# Recognition of a Sphingobacterium NAD(P)-binding protein by a minibinder

A surface that mixes hydrocarbon, charge and exposed backbone poses several chemical problems at once. A partner must fit the nonpolar side chains while compensating any polar group that it strips of water. The site considered here, on an NAD(P)-binding domain-containing protein from Sphingobacterium, spreads this mixture across helices, strands and loops.

Target sequence: MKALVIGATGATGKEVVRHLLENPDYAEISVFVRRPSFATHPTLKEVVVDFEKLESFATEMHGDVAFSCLGTTKKDAGSEEAQWRVDHDYQLLFAKLCKQQGVSNFVLLSALGADAKSLLFYNRMKGQLEEAVRALGFAKLTIVQPSLIIRPDSNRTGEVIAGKVLQLLNKVGLFKKYAGTSTAKLGKVLVDASLIKHSGVSIITTQDYNRNGK

Starting binder, 68 residues: MESYYARAEKFLAKGISLSDSIKLLASLVDALKKSKDPDEREDIEDAIHLTLTYMSQEHGVKMSAAAQ

Folding the sequences together gives this model.
Amino acid sequence: MKALVIGATGATGKEVVRHLLENPDYAEISVFVRRPSFATHPTLKEVVVDFEKLESFATEMHGDVAFSCLGTTKKDAGSEEAQWRVDHDYQLLFAKLCKQQGVSNFVLLSALGADAKSLLFYNRMKGQLEEAVRALGFAKLTIVQPSLIIRPDSNRTGEVIAGKVLQLLNKVGLFKKYAGTSTAKLGKVLVDASLIKHSGVSIITTQDYNRNGK
Amino acid sequence: MESYYARAEKFLAKGISLSDSIKLLASLVDALKKSKDPDEREDIEDAIHLTLTYMSQEHGVKMSAAAQ
């Protein structure tokens, strides 16, 4: 099979690419990146794109399975409009171009709480993206809705605040749920979802993959 | 009787500070400690997750991996 990936340089996207490179069912992997970011590999094609002109790369978007793993935050994007452009517009355009090029199997990384009618921008944006991608009519669509993963990181200020948040969650036994690893697990869930034989739309939540990972 | 999730959503939608977000989170944690009803506990956990999402997106609280 041939896989197509956007968001390949993000934390989850890197794990998706790693699992695809290790899976013999995937003979070709095309990643669409802003700049060269991956080591040379026999099955990996790195397509350097301008996401503002993604239509110019439409002929590269032929394959069996597409993985859409783009995301940013309002803070990193600079505004809600800028975040919407990345998280919603770029991913929807990617899905449209993949559909036009004959991709039948689409895997969307979304978020727990996605709701097109939410009062909160992030959840509304994710929910409206889910609805728009559903409307494209892929033969197989998998929507993965993970919960957040909170990690004290090398950022000193974020480390203090994340530590306080995790301490609060620990009082009610939620530390492991939110301090848990797992871009590796999420990457595996996304790739495994592409291999599940079903038709139509499937939604995978944190509860679903925690239960299955007994 | 409005759910914990609906109350949290309305409060967060006003655009609250990081400090007030942490206070909201602490109050939801206290509510969860006291709750024994499974449906109420799920409601509170959903409100906690919503509050964490808001803190990540609006105030840049670092939530790597699944937050992308």

In the starting complex, the binder's first helix meets the target loop from S118 to L120, and its second lies along target V165, L168 and V172. The third crosses the site, and a short binder strand pairs with the backbone of target I149. All structures and binding effects described here are computed, not measured. Each step mutates the working design, the best binder so far, and is judged against it.

## The strand and its surroundings

The first step combines A to P at position 65 with A to G at position 66. In the binder's strand, A65 rests against target I149, while A66 only grazes target L148. Together, the changes do not appreciably alter predicted affinity. The proline meets target A11 and T183, and the glycine lies just within reach of target L186. One set of small contacts appears to replace another, and both alanines stay.

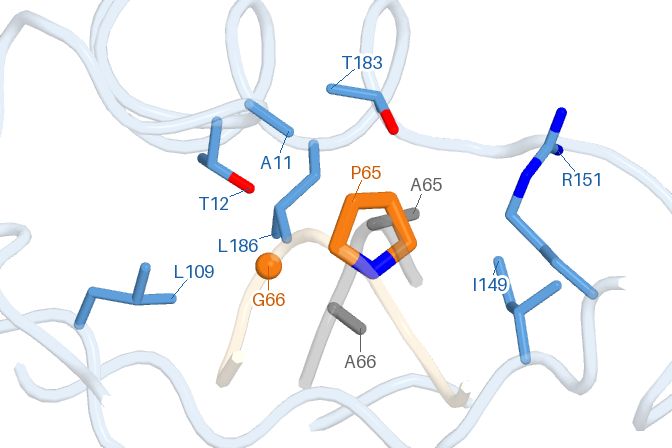
A to P at position 65 and A to G at position 66, with old side chains in gray, new ones in orange, and target residues including A11, I149, T183 and L186 in blue. Only one of the repeated predictions is pictured each time, with dashes for its possible hydrogen bonds; the discussion ignores those that don't recur across predictions.

Next comes V to I at position 61, in the binder loop before the strand, where valine brushes target I161. Predicted binding holds steady. Isoleucine makes fuller contact with I161, and binder M63 now reaches target V165, but the extra nonpolar contact seems too modest to matter. Valine remains.

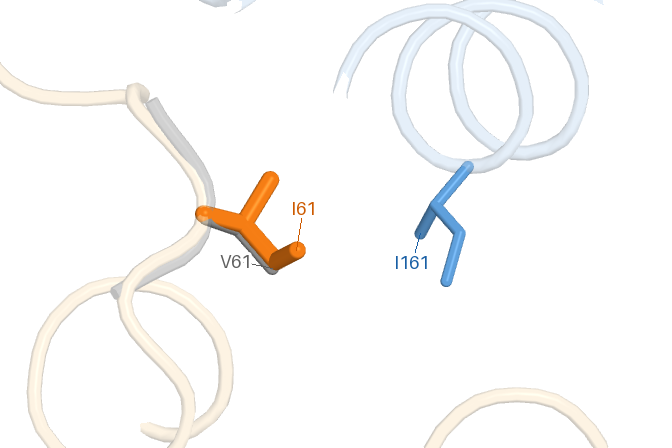
V to I at position 61, beside target I161.

K to D at position 23 reverses a charge on the binder's second helix, where lysine has no lasting contact with the target. The computed effect on binding is neutral. Aspartate finds no partner either, which probably explains the indifference, and the mutation is set aside.

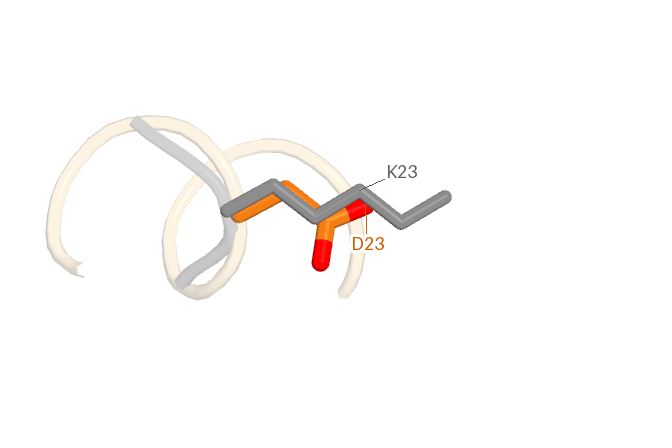
K to D at position 23, with no target residue near enough to be shown.

At the binder's C terminus, Q to K at position 68 replaces a glutamine lying against target G71. For modelled binding, this is neither a gain nor a loss. Lysine forms a salt bridge with target D76, and hydrogen bonds appear from binder H49 to the backbone of target L148 and from the backbone of binder A66 to target T12. These polar contacts may only repay the cost of shedding water and ordering a chain end. Glutamine stays.

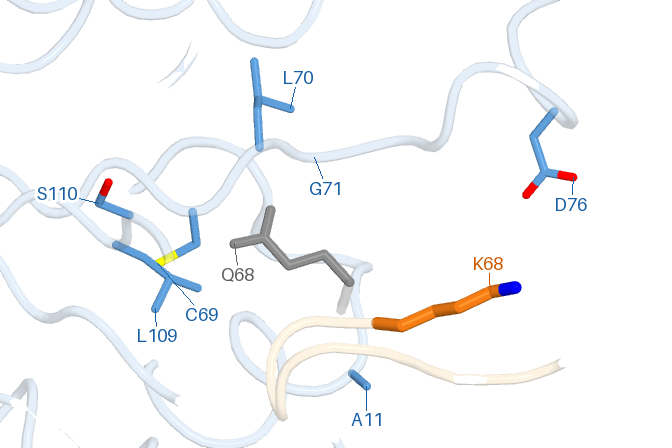
Q to K at position 68, near target G71 and D76.

S to E at position 64 alters a strand residue whose backbone is hydrogen-bonded to that of target I149. The change increases the binder's predicted affinity. Glutamate keeps the backbone bond, lies against target R151 and T183, and forms a salt bridge with the arginine. Farther along, binder A65 meets target P146, binder A66 pairs its backbone with target S147, and binder A67 reaches target K185, although binder E45 and L52 lose some packing. The charge pair plausibly helps seat the strand along a longer stretch of the target. E64 enters the working design.

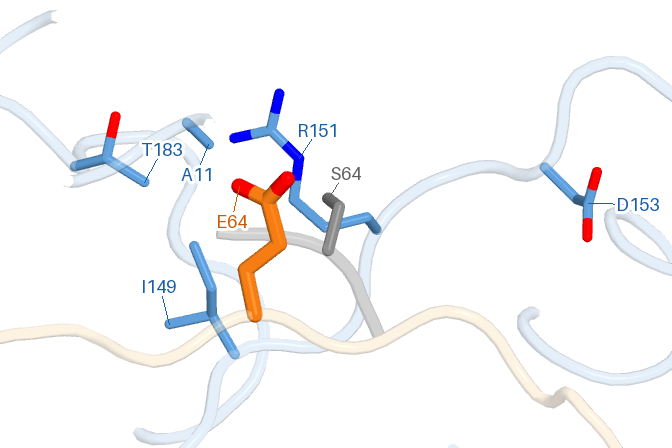
S to E at position 64, with target I149, R151 and T183.

## The helical face

H to M at position 49 changes a residue of the binder's third helix that sits against target L112, S147 and L148. Predicted binding deteriorates relative to the working design. Methionine keeps those neighbors and adds target Y178, but contacts elsewhere are reshuffled: alongside some gains, binder L52 leaves Y178 and binder M63 leaves L148. A flexible thioether may suit this partly polar spot less well than a flat ring capable of hydrogen bonding. Histidine is retained.

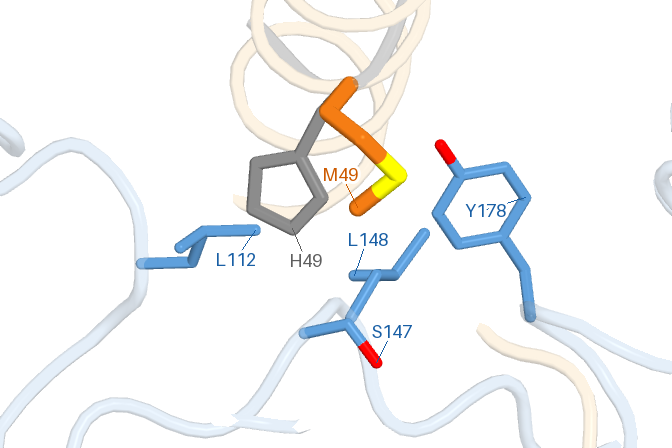
H to M at position 49, among target L112, S147, L148 and Y178.

On the second helix, L to V at position 32 shortens a side chain that touches target V172. The modelled effect on binding is negative. Valine meets target L174 instead, and the binder shifts on the target. Some new contacts form, including a salt bridge from binder E42 to target K177, but binder L25 and A26 lose target L168, and binder L18 loses target I161. Leucine's reach, and perhaps its greater preference for helices, seems to keep this face aligned. It stays in the working design.

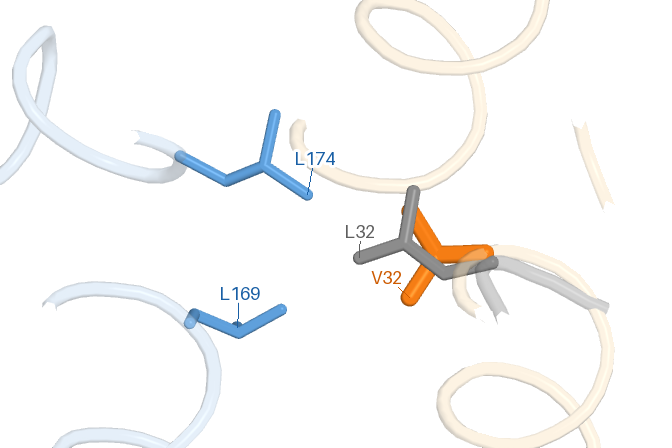
L to V at position 32, with the old binder superimposed on the new pose near target L169 and L174.

## The tail and the adjoining strand

A to W at position 67 enlarges a residue just beyond the binder's strand, where alanine touches target K185, L186 and T206. In predicted binding, this is an improvement over the working design. Tryptophan preserves those contacts and extends to target V144, P146, V189, I204 and T205. Its broad indole ring probably fills a largely nonpolar hollow between the target's helix and strands that a methyl group leaves mostly empty. W67 is carried forward with E64.

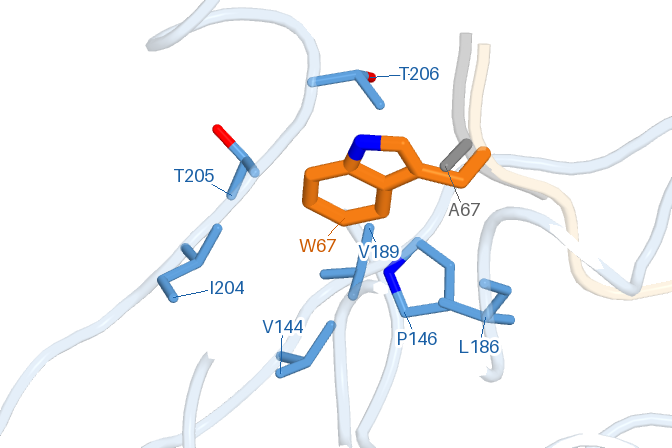
A to W at position 67, with target V144, P146, L186, V189 and I204 to T206.

A to P at position 65 now returns on its own, with the alanine resting on target P146. The change leaves computed affinity essentially unaltered. Proline contacts the same residue. Because the strand's backbone bonds come from binder positions 64 and 66, the residue between them can presumably do without an amide hydrogen. The working design keeps alanine.

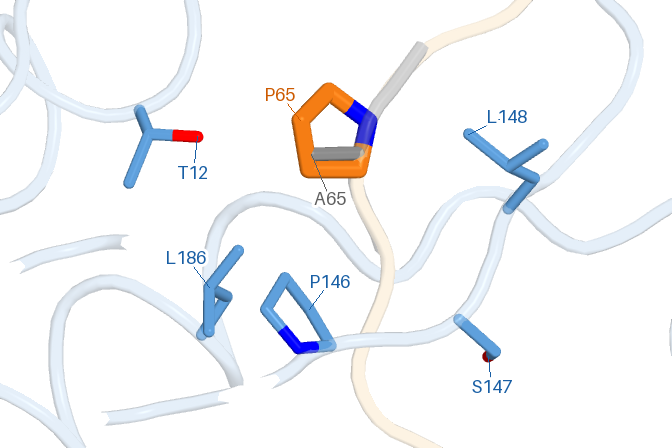
A to P at position 65, near target P146, S147 and L148.

M to L at position 63 exchanges a strand side chain that lies across target L148, I149 and I150. Binding is predicted to deteriorate. Leucine touches the same residues, while binder E64 gains packing with I149 and binder H49 loses target S147. These contacts do not clearly explain the loss, though unbranched methionine may follow the surface more closely than forked leucine. Methionine stays.

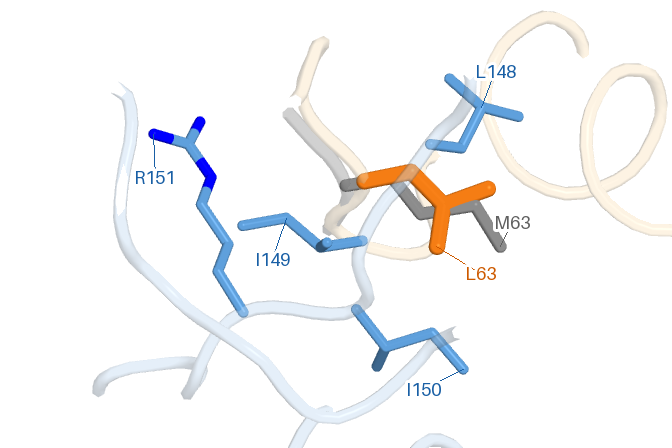
M to L at position 63, against target L148, I149 and I150.

## The helices and the rim of the site

In the binder's first helix, A to W at position 13 replaces an alanine touching target L119. The predicted effect on binding is neutral. Tryptophan also touches only L119. Unlike the ring at position 67, it apparently finds no recess in which to bury its added surface, and it is not adopted.

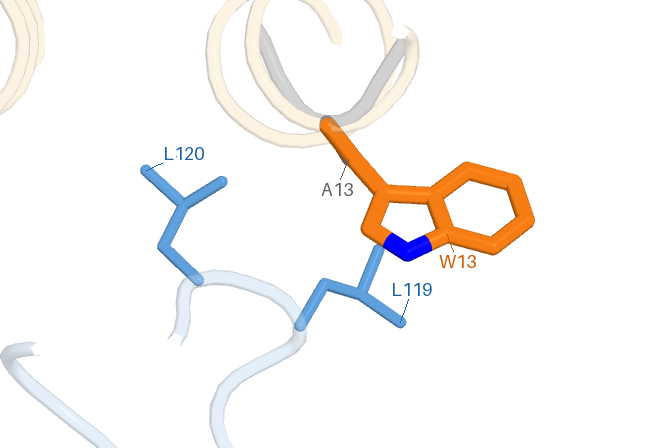
A to W at position 13, beside target L119 and L120.

The next step pairs K to E at position 10 with L to K at position 18. Binder K10 skims target L119, while binder L18, on the second helix, rests against target I161. In modelled binding, the pair is a large step backward. The glutamate remains at the fringe of L119, but the new lysine has no stable target contact, and contacts also change at binder H49 and Q68. Losing the hydrophobic contact with I161 is the likeliest cause, although neither mutation is tested alone. Both are discarded.

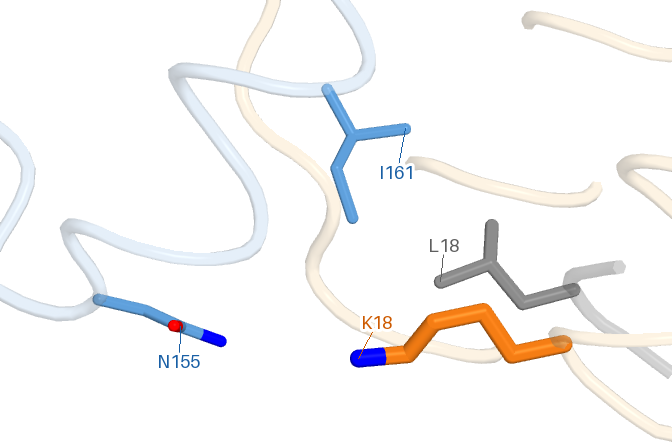
L to K at position 18, near target N155 and I161.

Two mutations in the third helix follow, E to A at position 42 and S to H at position 56. Neither original residue engages the target consistently. Together, the changes increase predicted affinity. Histidine settles against target T73, alanine lightly brushes target N210, and binder E64 makes contact with target T183. The ring may bury more surface, and alanine may favor the helix or remove an unhelpful charge, but their contributions cannot be separated. Both join the working design.

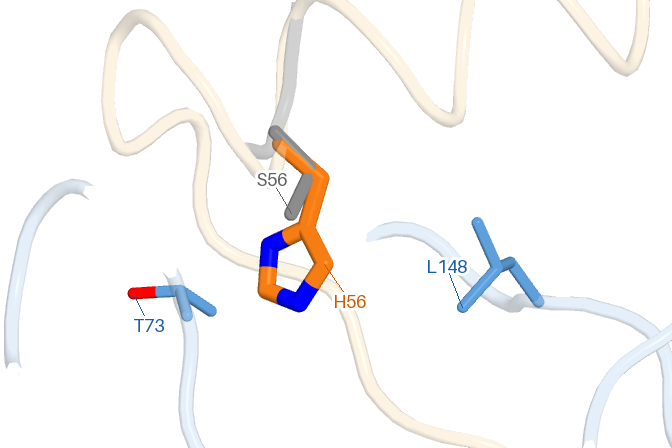
S to H at position 56, with target T73 and L148.

E to D at position 45 comes with Q to E at position 68. Binder E45 forms a salt bridge with target K177, and binder Q68 now makes only glancing contact with target K185 and T206. Computed binding holds steady. The shorter aspartate gives up the bridge and just reaches target L174, while the new terminal glutamate lies against K177. Either the changes offset each other or the bridge contributes little. Neither is kept.

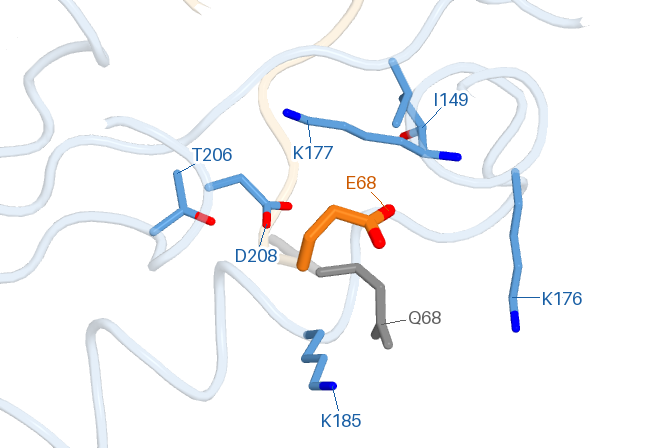
Q to E at position 68, near target K177, K185 and T206.

D to S at position 46 removes a third-helix carboxylate whose side chain leans on target R211. The expected effect on binding is neutral. Serine contacts target Y209 instead, and binder A13 touches target L119. This looks like an even trade of peripheral contacts, and aspartate remains.

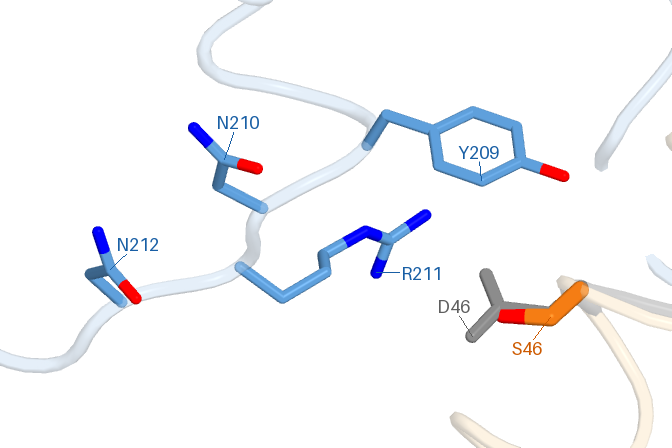
D to S at position 46, beside target Y209, N210 and R211.

A to V at position 26 adds bulk where the second helix meets target L168. For predicted binding, this is neither a gain nor a loss. Valine keeps the same partner, while binder V29 loses touch with target K171. There seems to be room for the larger group but little more to cover, and alanine stays.

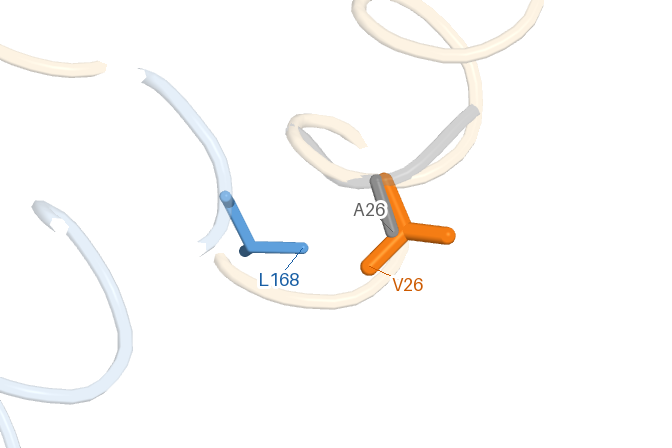
A to V at position 26, against target L168.

I to D at position 48 places a charge on the third helix, where isoleucine only grazes target L169 and L174. The change has no clear effect on modelled affinity. Aspartate keeps a faint contact with L174, and the backbone of binder A66 gains a hydrogen bond to target S147. The position is perhaps exposed enough for a carboxylate to stay hydrated. Isoleucine is retained.

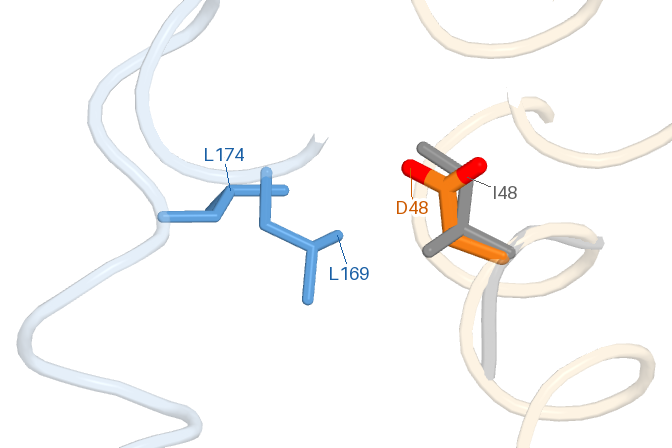
I to D at position 48, near target L169 and L174.

## The interface as a whole

The best design carries E to A at position 42, S to H at position 56, S to E at position 64 and A to W at position 67. It is predicted to bind far better than the starting binder, and its interface is modelled with confidence.

Final binder: MESYYARAEKFLAKGISLSDSIKLLASLVDALKKSKDPDERADIEDAIHLTLTYMHQEHGVKMEAAWQ

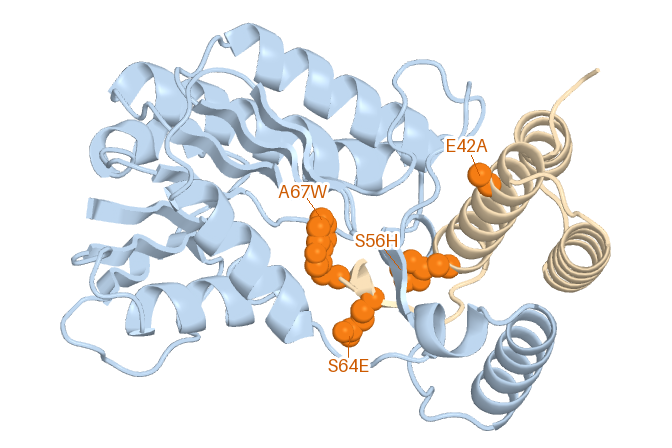
The final complex, with the target in pale blue, the binder in pale orange and the side chains that differ from the start as orange spheres.

The predictions favor a binder strand that pairs its backbone with target S147, I149 and R151, supported by well-matched side chains. These are methionine at position 63 across target L148 to I150, glutamate at 64 opposite target R151, and a large aromatic ring at 67 among target V144, P146, L186, V189 and I204.

On the second helix, they favor a nonpolar face running from target I161 to V172, with leucine at binder positions 18 and 32. On the third, they prefer histidine to methionine at position 49, and favor alanine at 42 and histidine at 56 as a pair.

The changes to avoid, by the same predictions, are shortening binder L32, replacing H49 with a flexible nonpolar chain, branching the side chain at 63 and, probably, placing a charge at 18. Added bulk at binder positions 13, 26 and 61, or altered charge at 23, 46, 48 and 68, makes little computed difference. Size appears to pay where the target can surround it, and a new salt bridge where it accompanies closer backbone pairing.